Designing an antibody Fv against an XRE family regulator

How can one binder suit both oily side chains and charged ones? That is the problem posed by this site on an XRE family transcriptional regulator from Gammaproteobacteria, where helices and a loop place nonpolar residues beside acidic and basic ones.

Target sequence: MTTEALQRHARELAQVLRQRRKALGVTVQNAAAAAGMSRDTWYRMERGELTVTIAAWFNALAVLGLRFGVGLDKPETEAAASDTIPLAIALAEYPQLAALAWPMGEKTVLTPREAFDVYARNERHLNVAALTPREKALIDNLRTLFA

Starting Fv: VH: EVQLVESGGGLIQPGGSLRLSCAASGLTLSNDPMSWVRQAPGKGLEWVSVIPVGGYTFYADSVKGRFTISRDNSKNTLYLQMNSLRAEDTAVYYCARHHNGIFSWGQGTLVTVSS VL: DIQMTQSPSSLSASVGDRVTITCQASQDIKSYFNWYQQKPGKAPKLLIYDATKLHTGVPSRFSGSGSGTDFTFTISSLQPEDIATYYCQQLNSVSVTFGQGTRLEIK

Here is the predicted structure of the unmutated complex.
């Protein structure tokens, strides 16, 4: 996982925390006090800083009535992946596809045929060992559809 | 206005190492794919390497394992670390930015690999 | 890798002539394709992108056509300042390859 990918995940968590706090109408000062941390620590958490401890996160989530969960890293629609491929394949969800498609300009979405062609044409550049389960499932499904 | 300025070229013996730099102005390097393209004296253009948006990098077969492309976003600078240099690596090296199907080129820096 | 074959390798023409250069891709690259002009000692200059689109500031005497595997570059009326080497480039794969170049001279 790259530094940029880590930062993206941290910002996503920070957004959930901030949005929940605002929906409850709670100030940063009051939320931090309730969670047993400084206002500065809570603010760093809402900024997505990677240096905030997991203990601080558990306390913050508890104060806001959220829970922290861990799941297996698997495709959300594994059964649907065997039956369907999206008509619009978002590059943001497929890291190696996005990288392999770099010459195609600022496309954010590919058709299934385009995605298949990009993977097929650039197969020797694909890092198979580093494929996420979601991306591996997409490649397998595209190969089934267009083979 | 986009400007790309390469530096770090020079004369080096075979087996040596050299690091090329490409300083960018008028753009933020992290927003676009960046490439190195080289041209041997009297020869055509040869793509060498690319660093797309994100963490992945790609290399021409002729340089894979010897060259490393990277960028430092705090300095808005692209690098090419060249190791185990060979005579056939002698070329002008261009830094190029890809934006919406269009390559913008620097002026190039000459690398000469000779005994 | 996708091979790009330019024809001819060199060309000599008079001012005012219509000049045509062709480029053939080893496989279908749709319109992911550019034309460049390079003068001695200078970096390549983009003329045509997406096979047919004239880049900003490029004189209208330059044009491009084709898609798929066969591409054509045309100068409708050759000017003295058009002395250069011209390159095609595919942008359909990660390793964006170039043609061998066409050296254009004025008689």
């Amino acid at each position: 996982m790259t530094t940029e990918a880590l930062q993206r995940h941290a910002r996503e968590l920070a957004q959930v925390l901030r949005q929940r706090r605002k929906a409850l109408g709670v100030t940063v000062q009051n939320a931090a006090a309730a969670a047993g941390m400084s206002r500065d620590t809570w603010y760093r958490m809402e900024r997505g800083e990677l240096t905030v401890t997991i203990a601080a996160w558990f306390n913050a989530l508890a104060v806001l009535g959220l829970r922290f969960g861990v799941g297996l890293d698997k495709p959300e629609t594994e059964a649907a992946a065997s039956d369907t491929i999206p008509l619009a394949i978002a590059l943001a969800e497929y890291p190696q596809l996005a990288a392999l498609a770099w010459p195609m300009g600022e496309k954010t979405v590919l058709t299934p045929r385009e995605a298949f062609d990009v993977y097929a044409r650039n197969e020797r550049h694909l890092n198979v060992a580093a494929l996420t389960p979601r991306e591996k499932a997409l490649i397998d499904n595209l190969r089934t559809l267009f083979a | 206005e986009v400007q790309l300025v390469e530096s770090g070229g020079g004369l080096i013996q075979p087996g040596g190492s050299l690091r090329l730099s490409c300083a960018a102005s008028g753009l933020t390097l992290s927003n676009d794919p960046m490439s190195w393209v080289r041209q041997a004296p009297g020869k055509g253009l040869e793509w060498v390497s690319v660093i797309p948006v994100g963490g992945y990098t790609f290399y021409a077969d002729s340089v894979k394992g010897r060259f490393t492309i990277s960028r430092d976003n705090s300095k808005n600078t692209l690098y090419l670390q060249m190791n185990s240099l060979r005579a056939e690596d002698t070329a002008v090296y261009y830094c190029a930015r890809h934006h919406n199907g269009i390559f913008s080129w620097g002026q190039g820096t000459l690398v000469t690999v000779s005994s | 890798d996708i091979q790009m074959t330019q024809s001819p390798s060199s060309l000599s023409a008079s001012v005012g002539d219509r000049v045509t250069i062709t480029c053939q891709a080893s496989q279908d690259i749709k319109s992911y394709f550019n034309w460049y002009q390079q003068k001695p000692g200078k970096a390549p200059k983009l003329l045509i992108y997406d096979a047919t689109k004239l880049h900003t500031g490029v004189p209208s005497r330059f044009s491009g056509s084709g898609s798929g595997t066969d591409f054509t570059f045309t100068i409708s009326s050759l000017q003295p300042e058009d002395i250069a080497t011209y390159y095609c480039q595919q942008l359909n794969s990660v390793s964006v390859t170039f043609g061998q170049g066409t050296r254009l001279e004025i008689k």

Binder residues are marked HC (heavy chain) or LC (light chain), and unmarked residues belong to the target. Numbering runs sequentially along each chain. All structures and binding effects here are computed, not measured. Each trial alters the current lead, initially the starting Fv.

Q: Trial 1 makes LC V94→I in CDR-L3. The valine rests against target L100, W102, N122 and H125, with backbone hydrogen bonds to W102 and N122. The change would impair recognition. True?

A: True, predicted recognition is impaired, and the lead stays. Isoleucine keeps the same partners, so the contacts do not explain the loss. Its extra carbon may strain a close fit.

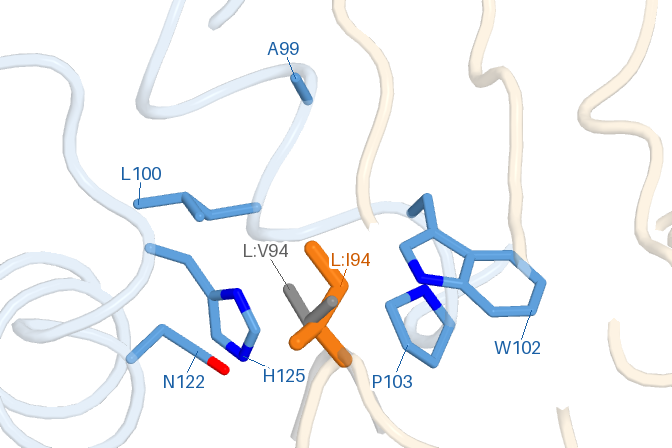
LC V94→I beside L100, W102, N122 and H125, with the old side chain gray, the new one orange and target residues blue. Throughout, dashed lines are the polar contacts of just the one model drawn; only those that persist from model to model count as bonds in the text.

Q: Trial 2 pairs HC P52→Y with HC F58→Y in CDR-H2. The proline touches A99 and W102, and the phenylalanine A99, L100 and H125. Is predicted binding up, down or flat?

A: Far down, so neither change is kept. The model cannot place this variant reliably, leaving its contacts unknown. Added bulk may crowd the interface, but either tyrosine could be responsible.

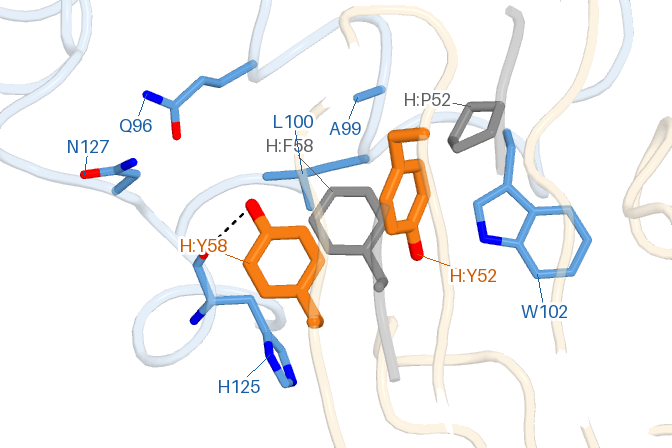
HC P52→Y and HC F58→Y, shown with A99, L100, W102 and H125.

Q: Trial 3 makes LC Y32→H in CDR-L1, where the tyrosine lies against M104. Is this predicted to strengthen or weaken binding?

A: Neither; predicted binding stays about the same, and the lead keeps its tyrosine. Histidine makes no lasting target contact, suggesting that touching M104 from here contributes little.

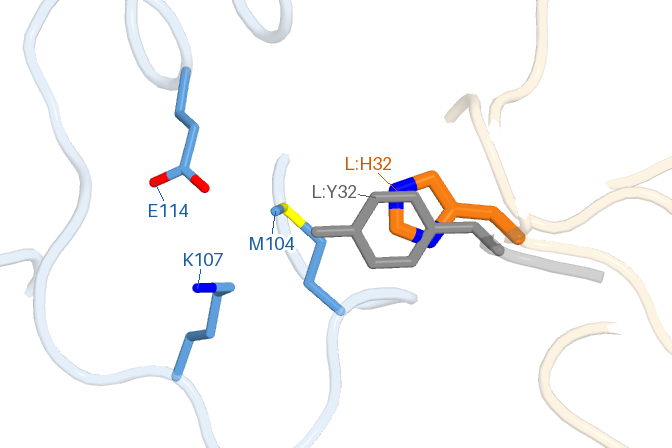
LC Y32→H, shown with M104, K107 and E114.

Q: Trial 4 combines HC H99→D in CDR-H3 with LC V94→I. The histidine hydrogen-bonds to E106, and the valine sits among L100, W102, N122 and H125. What is the binding outcome?

A: A predicted reduction, and both changes are dropped. Aspartate replaces the hydrogen bond with a negative charge near E106, which probably repels it. Isoleucine loses packing against N122. Since it already hurts alone, the aspartate's share is uncertain.

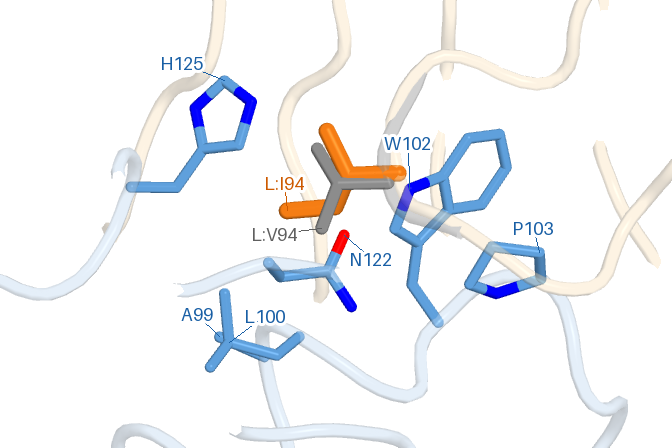
LC V94→I near L100, W102, N122 and H125, with the old binder overlaid on the new pose.

Q: Trial 5 makes HC D32→Y in CDR-H1 and LC N92→D in CDR-L3. The HC aspartate has no steady target partner, while the LC asparagine touches R121. Does the pair disrupt association?

A: No, predicted association improves, and this becomes the current lead. LC D92 adds a salt bridge to its contact with R121, which LC I2 now also touches, while LC V94 loses packing against W102. HC Y32 finds no steady partner. Charge pairing is a plausible explanation, but neither change is tested alone.

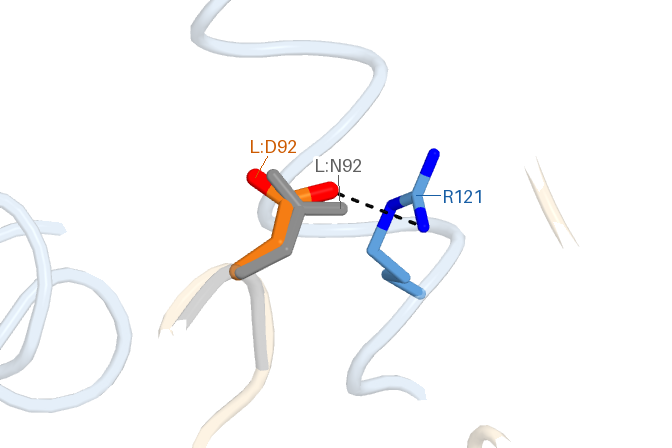
LC N92→D beside R121.

Q: Trial 6 makes HC H98→I in CDR-H3. The histidine contacts W102 and P103 and hydrogen-bonds to the P103 backbone. Does this give stronger binding than the current lead?

A: No, predicted binding weakens, so histidine stays. Isoleucine reaches only W102. HC N100 gains contact with G105, but LC I2 and LC S93 lose R121, and LC V96 loses P103. The target loop probably prefers a side chain able to hydrogen-bond to its backbone.

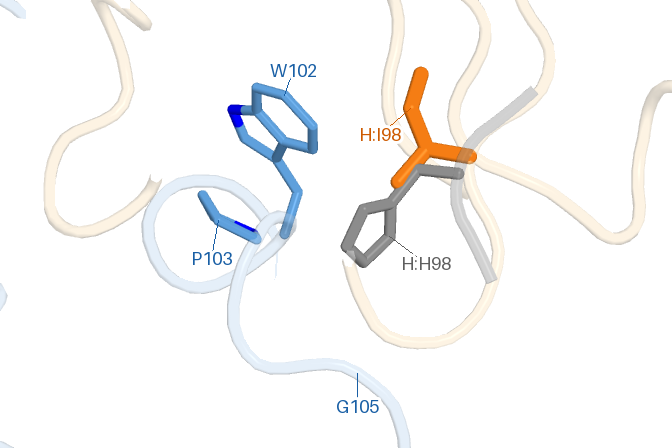
HC H98→I, shown with W102, P103 and G105.

Q: Trial 7 joins LC D28→P in CDR-L1 with LC L91→Y in CDR-L3. The aspartate has a backbone hydrogen bond with R121, and the leucine only grazes P103 and M104. Recognition would suffer. True?

A: True, predicted recognition falls, and the lead stands. Tyrosine settles against P103, but LC V96 loses that contact. Proline has no steady partner, and LC Q27 also loses its hydrogen bond to R121. The rigid proline may reshape its loop, though the two effects cannot be separated.

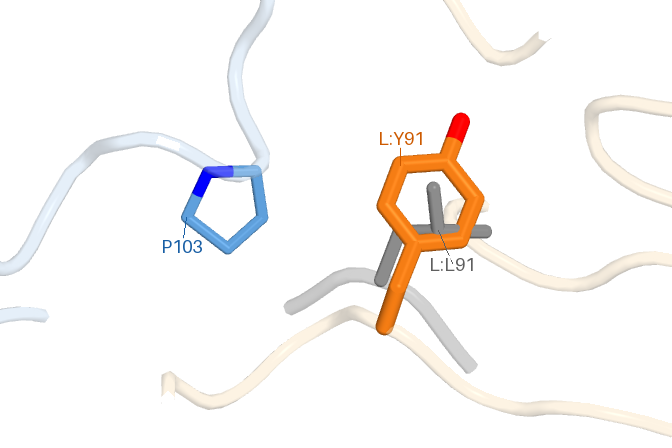
LC L91→Y beside P103.

Q: Trial 8 makes HC F58→A and LC Y32→F. The HC ring covers A99, L100 and H125, and the LC ring touches M104. Does modelled binding go up, down or stay flat?

A: Sharply down, and both are discarded. Alanine retains only H125, while LC F32 still meets M104. HC H98 gains a hydrogen bond to the W102 backbone and LC V94 regains packing there, to no avail. Lost cover over A99 and L100 is a likely cost, although that change is not isolated.

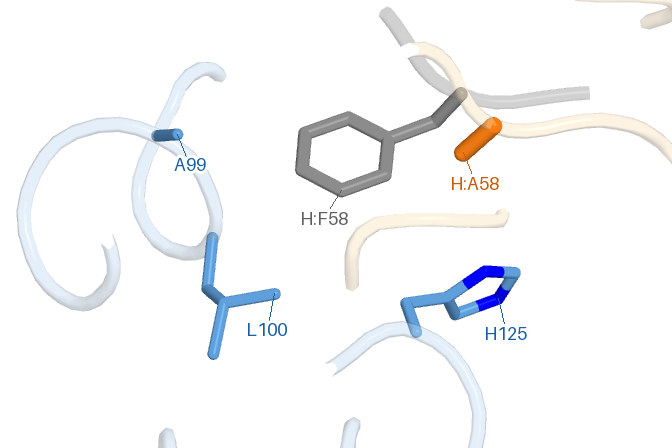
HC F58→A, shown with A99, L100 and H125.

Q: Trial 9 makes HC P33→I in CDR-H1, where proline leans on W102. Is binding predicted to strengthen or weaken?

A: It is predicted to weaken greatly, so proline remains. Isoleucine still touches W102, now joined by HC W47 and LC V94. However, HC N100 loses its hydrogen bond to the E106 backbone, and LC I2 and LC Q27 lose R121. A larger side chain may shift the binder at the expense of contacts elsewhere.

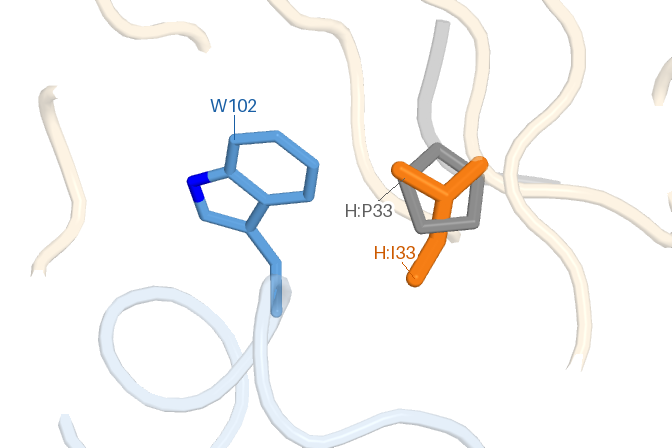
HC P33→I beside W102.

Q: Trial 10 applies LC V94→I to the current lead, whose valine contacts L100, N122 and H125 and has backbone hydrogen bonds to W102 and N122. What happens to binding?

A: A large predicted reduction, and valine stays. Isoleucine keeps the hydrogen bonds but trades packing against N122 for W102, while LC K30 gains a salt bridge to D117. These contacts hardly explain so large a drop; crowding is again possible.

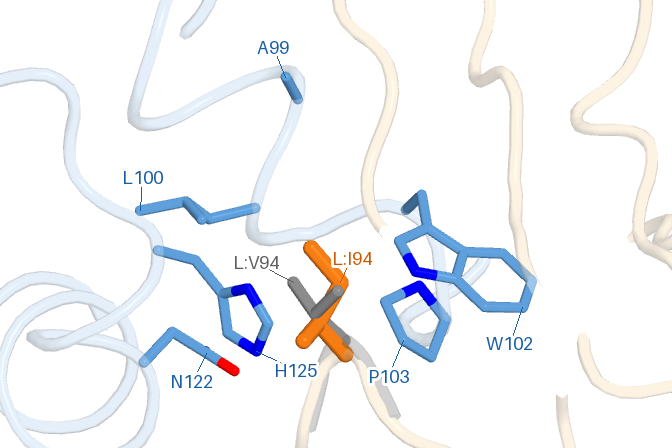
LC V94→I among L100, W102, N122 and H125.

Q: Trial 11 combines HC P33→F with LC D92→N. The proline touches W102, and the aspartate forms a salt bridge with R121. Is association disrupted?

A: Yes, severely in the prediction, and the lead is unchanged. No trustworthy bound arrangement emerges. Phenylalanine may be too bulky beside W102, and neutral asparagine cannot form a salt bridge, but their shares are unknown.

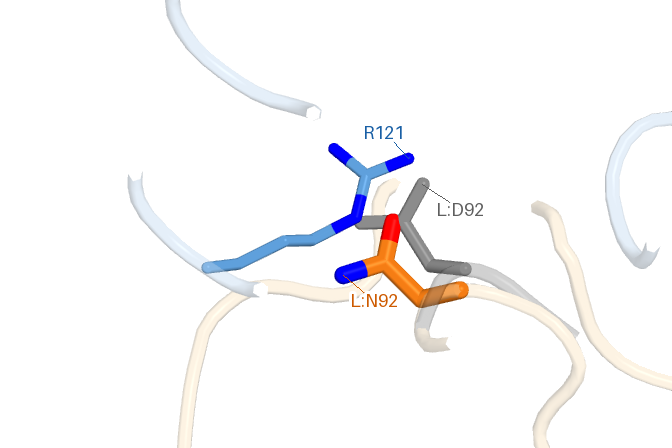
LC D92→N, shown with R121.

Q: Trial 12 makes HC P52→T, replacing the CDR-H2 proline that meets A99 and W102. Does stronger binding result?

A: Yes, predicted binding strengthens, and this becomes the current lead. Threonine keeps both partners, while framework residue HC W47 gains contact with W102 and LC L91 with P103. A compact residue without proline's backbone constraint may let its neighbours settle around the target loop.

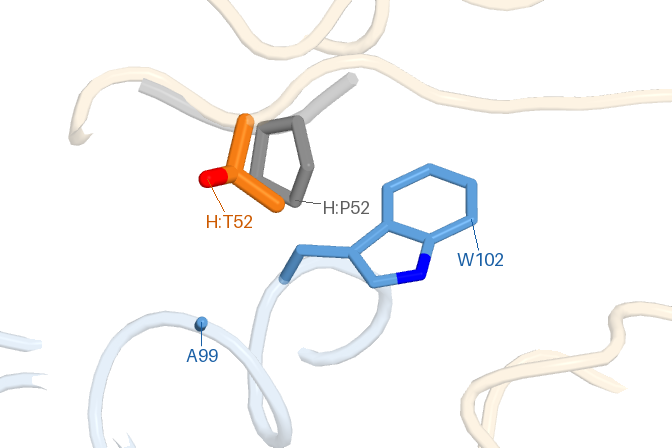
HC P52→T beside A99 and W102.

Q: Trial 13 pairs HC Y56→T in CDR-H2 with LC V94→I. The tyrosine spans P95, Q96 and A99, and the valine lies against L100, N122 and H125. The pair would impair recognition. True?

A: True, predicted recognition is greatly impaired, and neither is kept. Threonine reaches only A99, while isoleucine and HC F58 pick up W102. Uncovering P95 and Q96 may be costly, but the isoleucine alone has already caused a large drop.

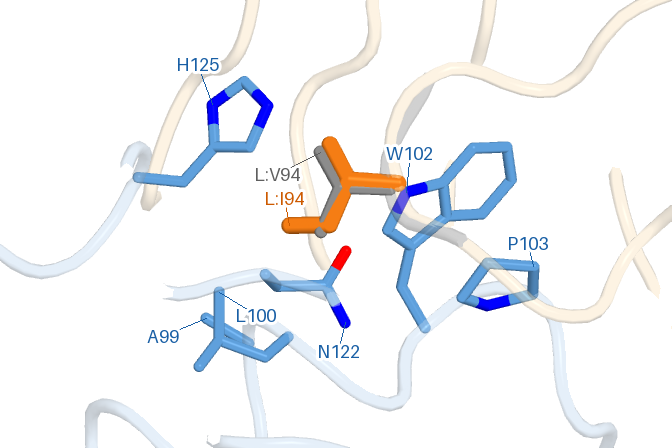
LC V94→I, shown with L100, W102, N122 and H125.

Q: Trial 14 makes LC D92→V and LC V94→I. The aspartate pairs with R121, and the valine touches L100, N122 and H125. Is expected binding up, down or flat?

A: Down, and the lead holds. LC V92 touches R121 without a salt bridge, LC I94 loses the backbone hydrogen bond to N122, and HC W47 loses W102. LC K30 no longer sits near the like-charged R121, but the losses apparently outweigh that relief. Either change could contribute.

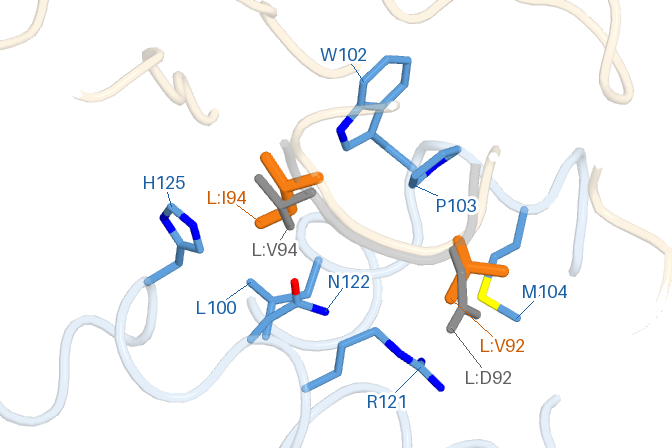
LC D92→V and LC V94→I, shown with L100, W102, R121, N122 and H125.

The best design overall is the lead from trial 12, carrying HC D32→Y, HC P52→T and LC N92→D. It is predicted to bind far better than the starting Fv, and its interface is modelled with confidence.

Final Fv: VH: EVQLVESGGGLIQPGGSLRLSCAASGLTLSNYPMSWVRQAPGKGLEWVSVITVGGYTFYADSVKGRFTISRDNSKNTLYLQMNSLRAEDTAVYYCARHHNGIFSWGQGTLVTVSS VL: DIQMTQSPSSLSASVGDRVTITCQASQDIKSYFNWYQQKPGKAPKLLIYDATKLHTGVPSRFSGSGSGTDFTFTISSLQPEDIATYYCQQLDSVSVTFGQGTRLEIK

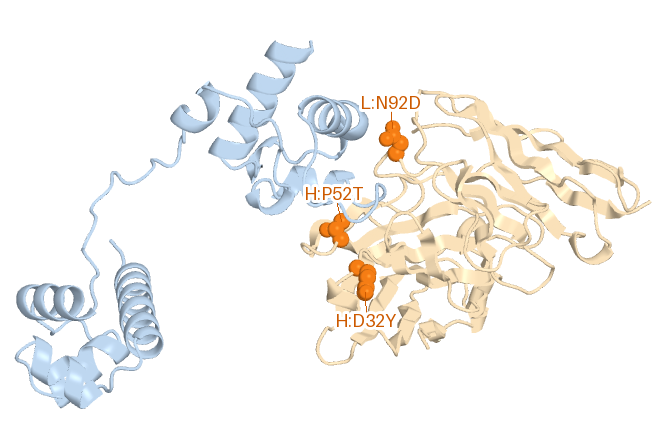
The final complex, with the target pale blue, the binder pale orange and the changed side chains as orange spheres.

The predictions favor a close, largely nonpolar fit around target W102, built from HC P33, HC W47, HC V50, HC T52, HC H98, HC F103 and LC V96. Among the residues tried, they prefer proline at HC 33, compact threonine at HC 52 and hydrogen-bonding histidine at HC 98. Paired changes suggest, less firmly, aromatic rings at HC 56 and HC 58 over the neighbouring helix, an acid at LC 92 facing R121, and a hydrogen-bonding partner for E106 at HC 99.

The predictions argue against isoleucine in place of valine at LC 94, larger side chains at HC 33 and, more tentatively, an acid beside E106 or proline at LC 28. For this target, they favor matching shape and polarity over added bulk.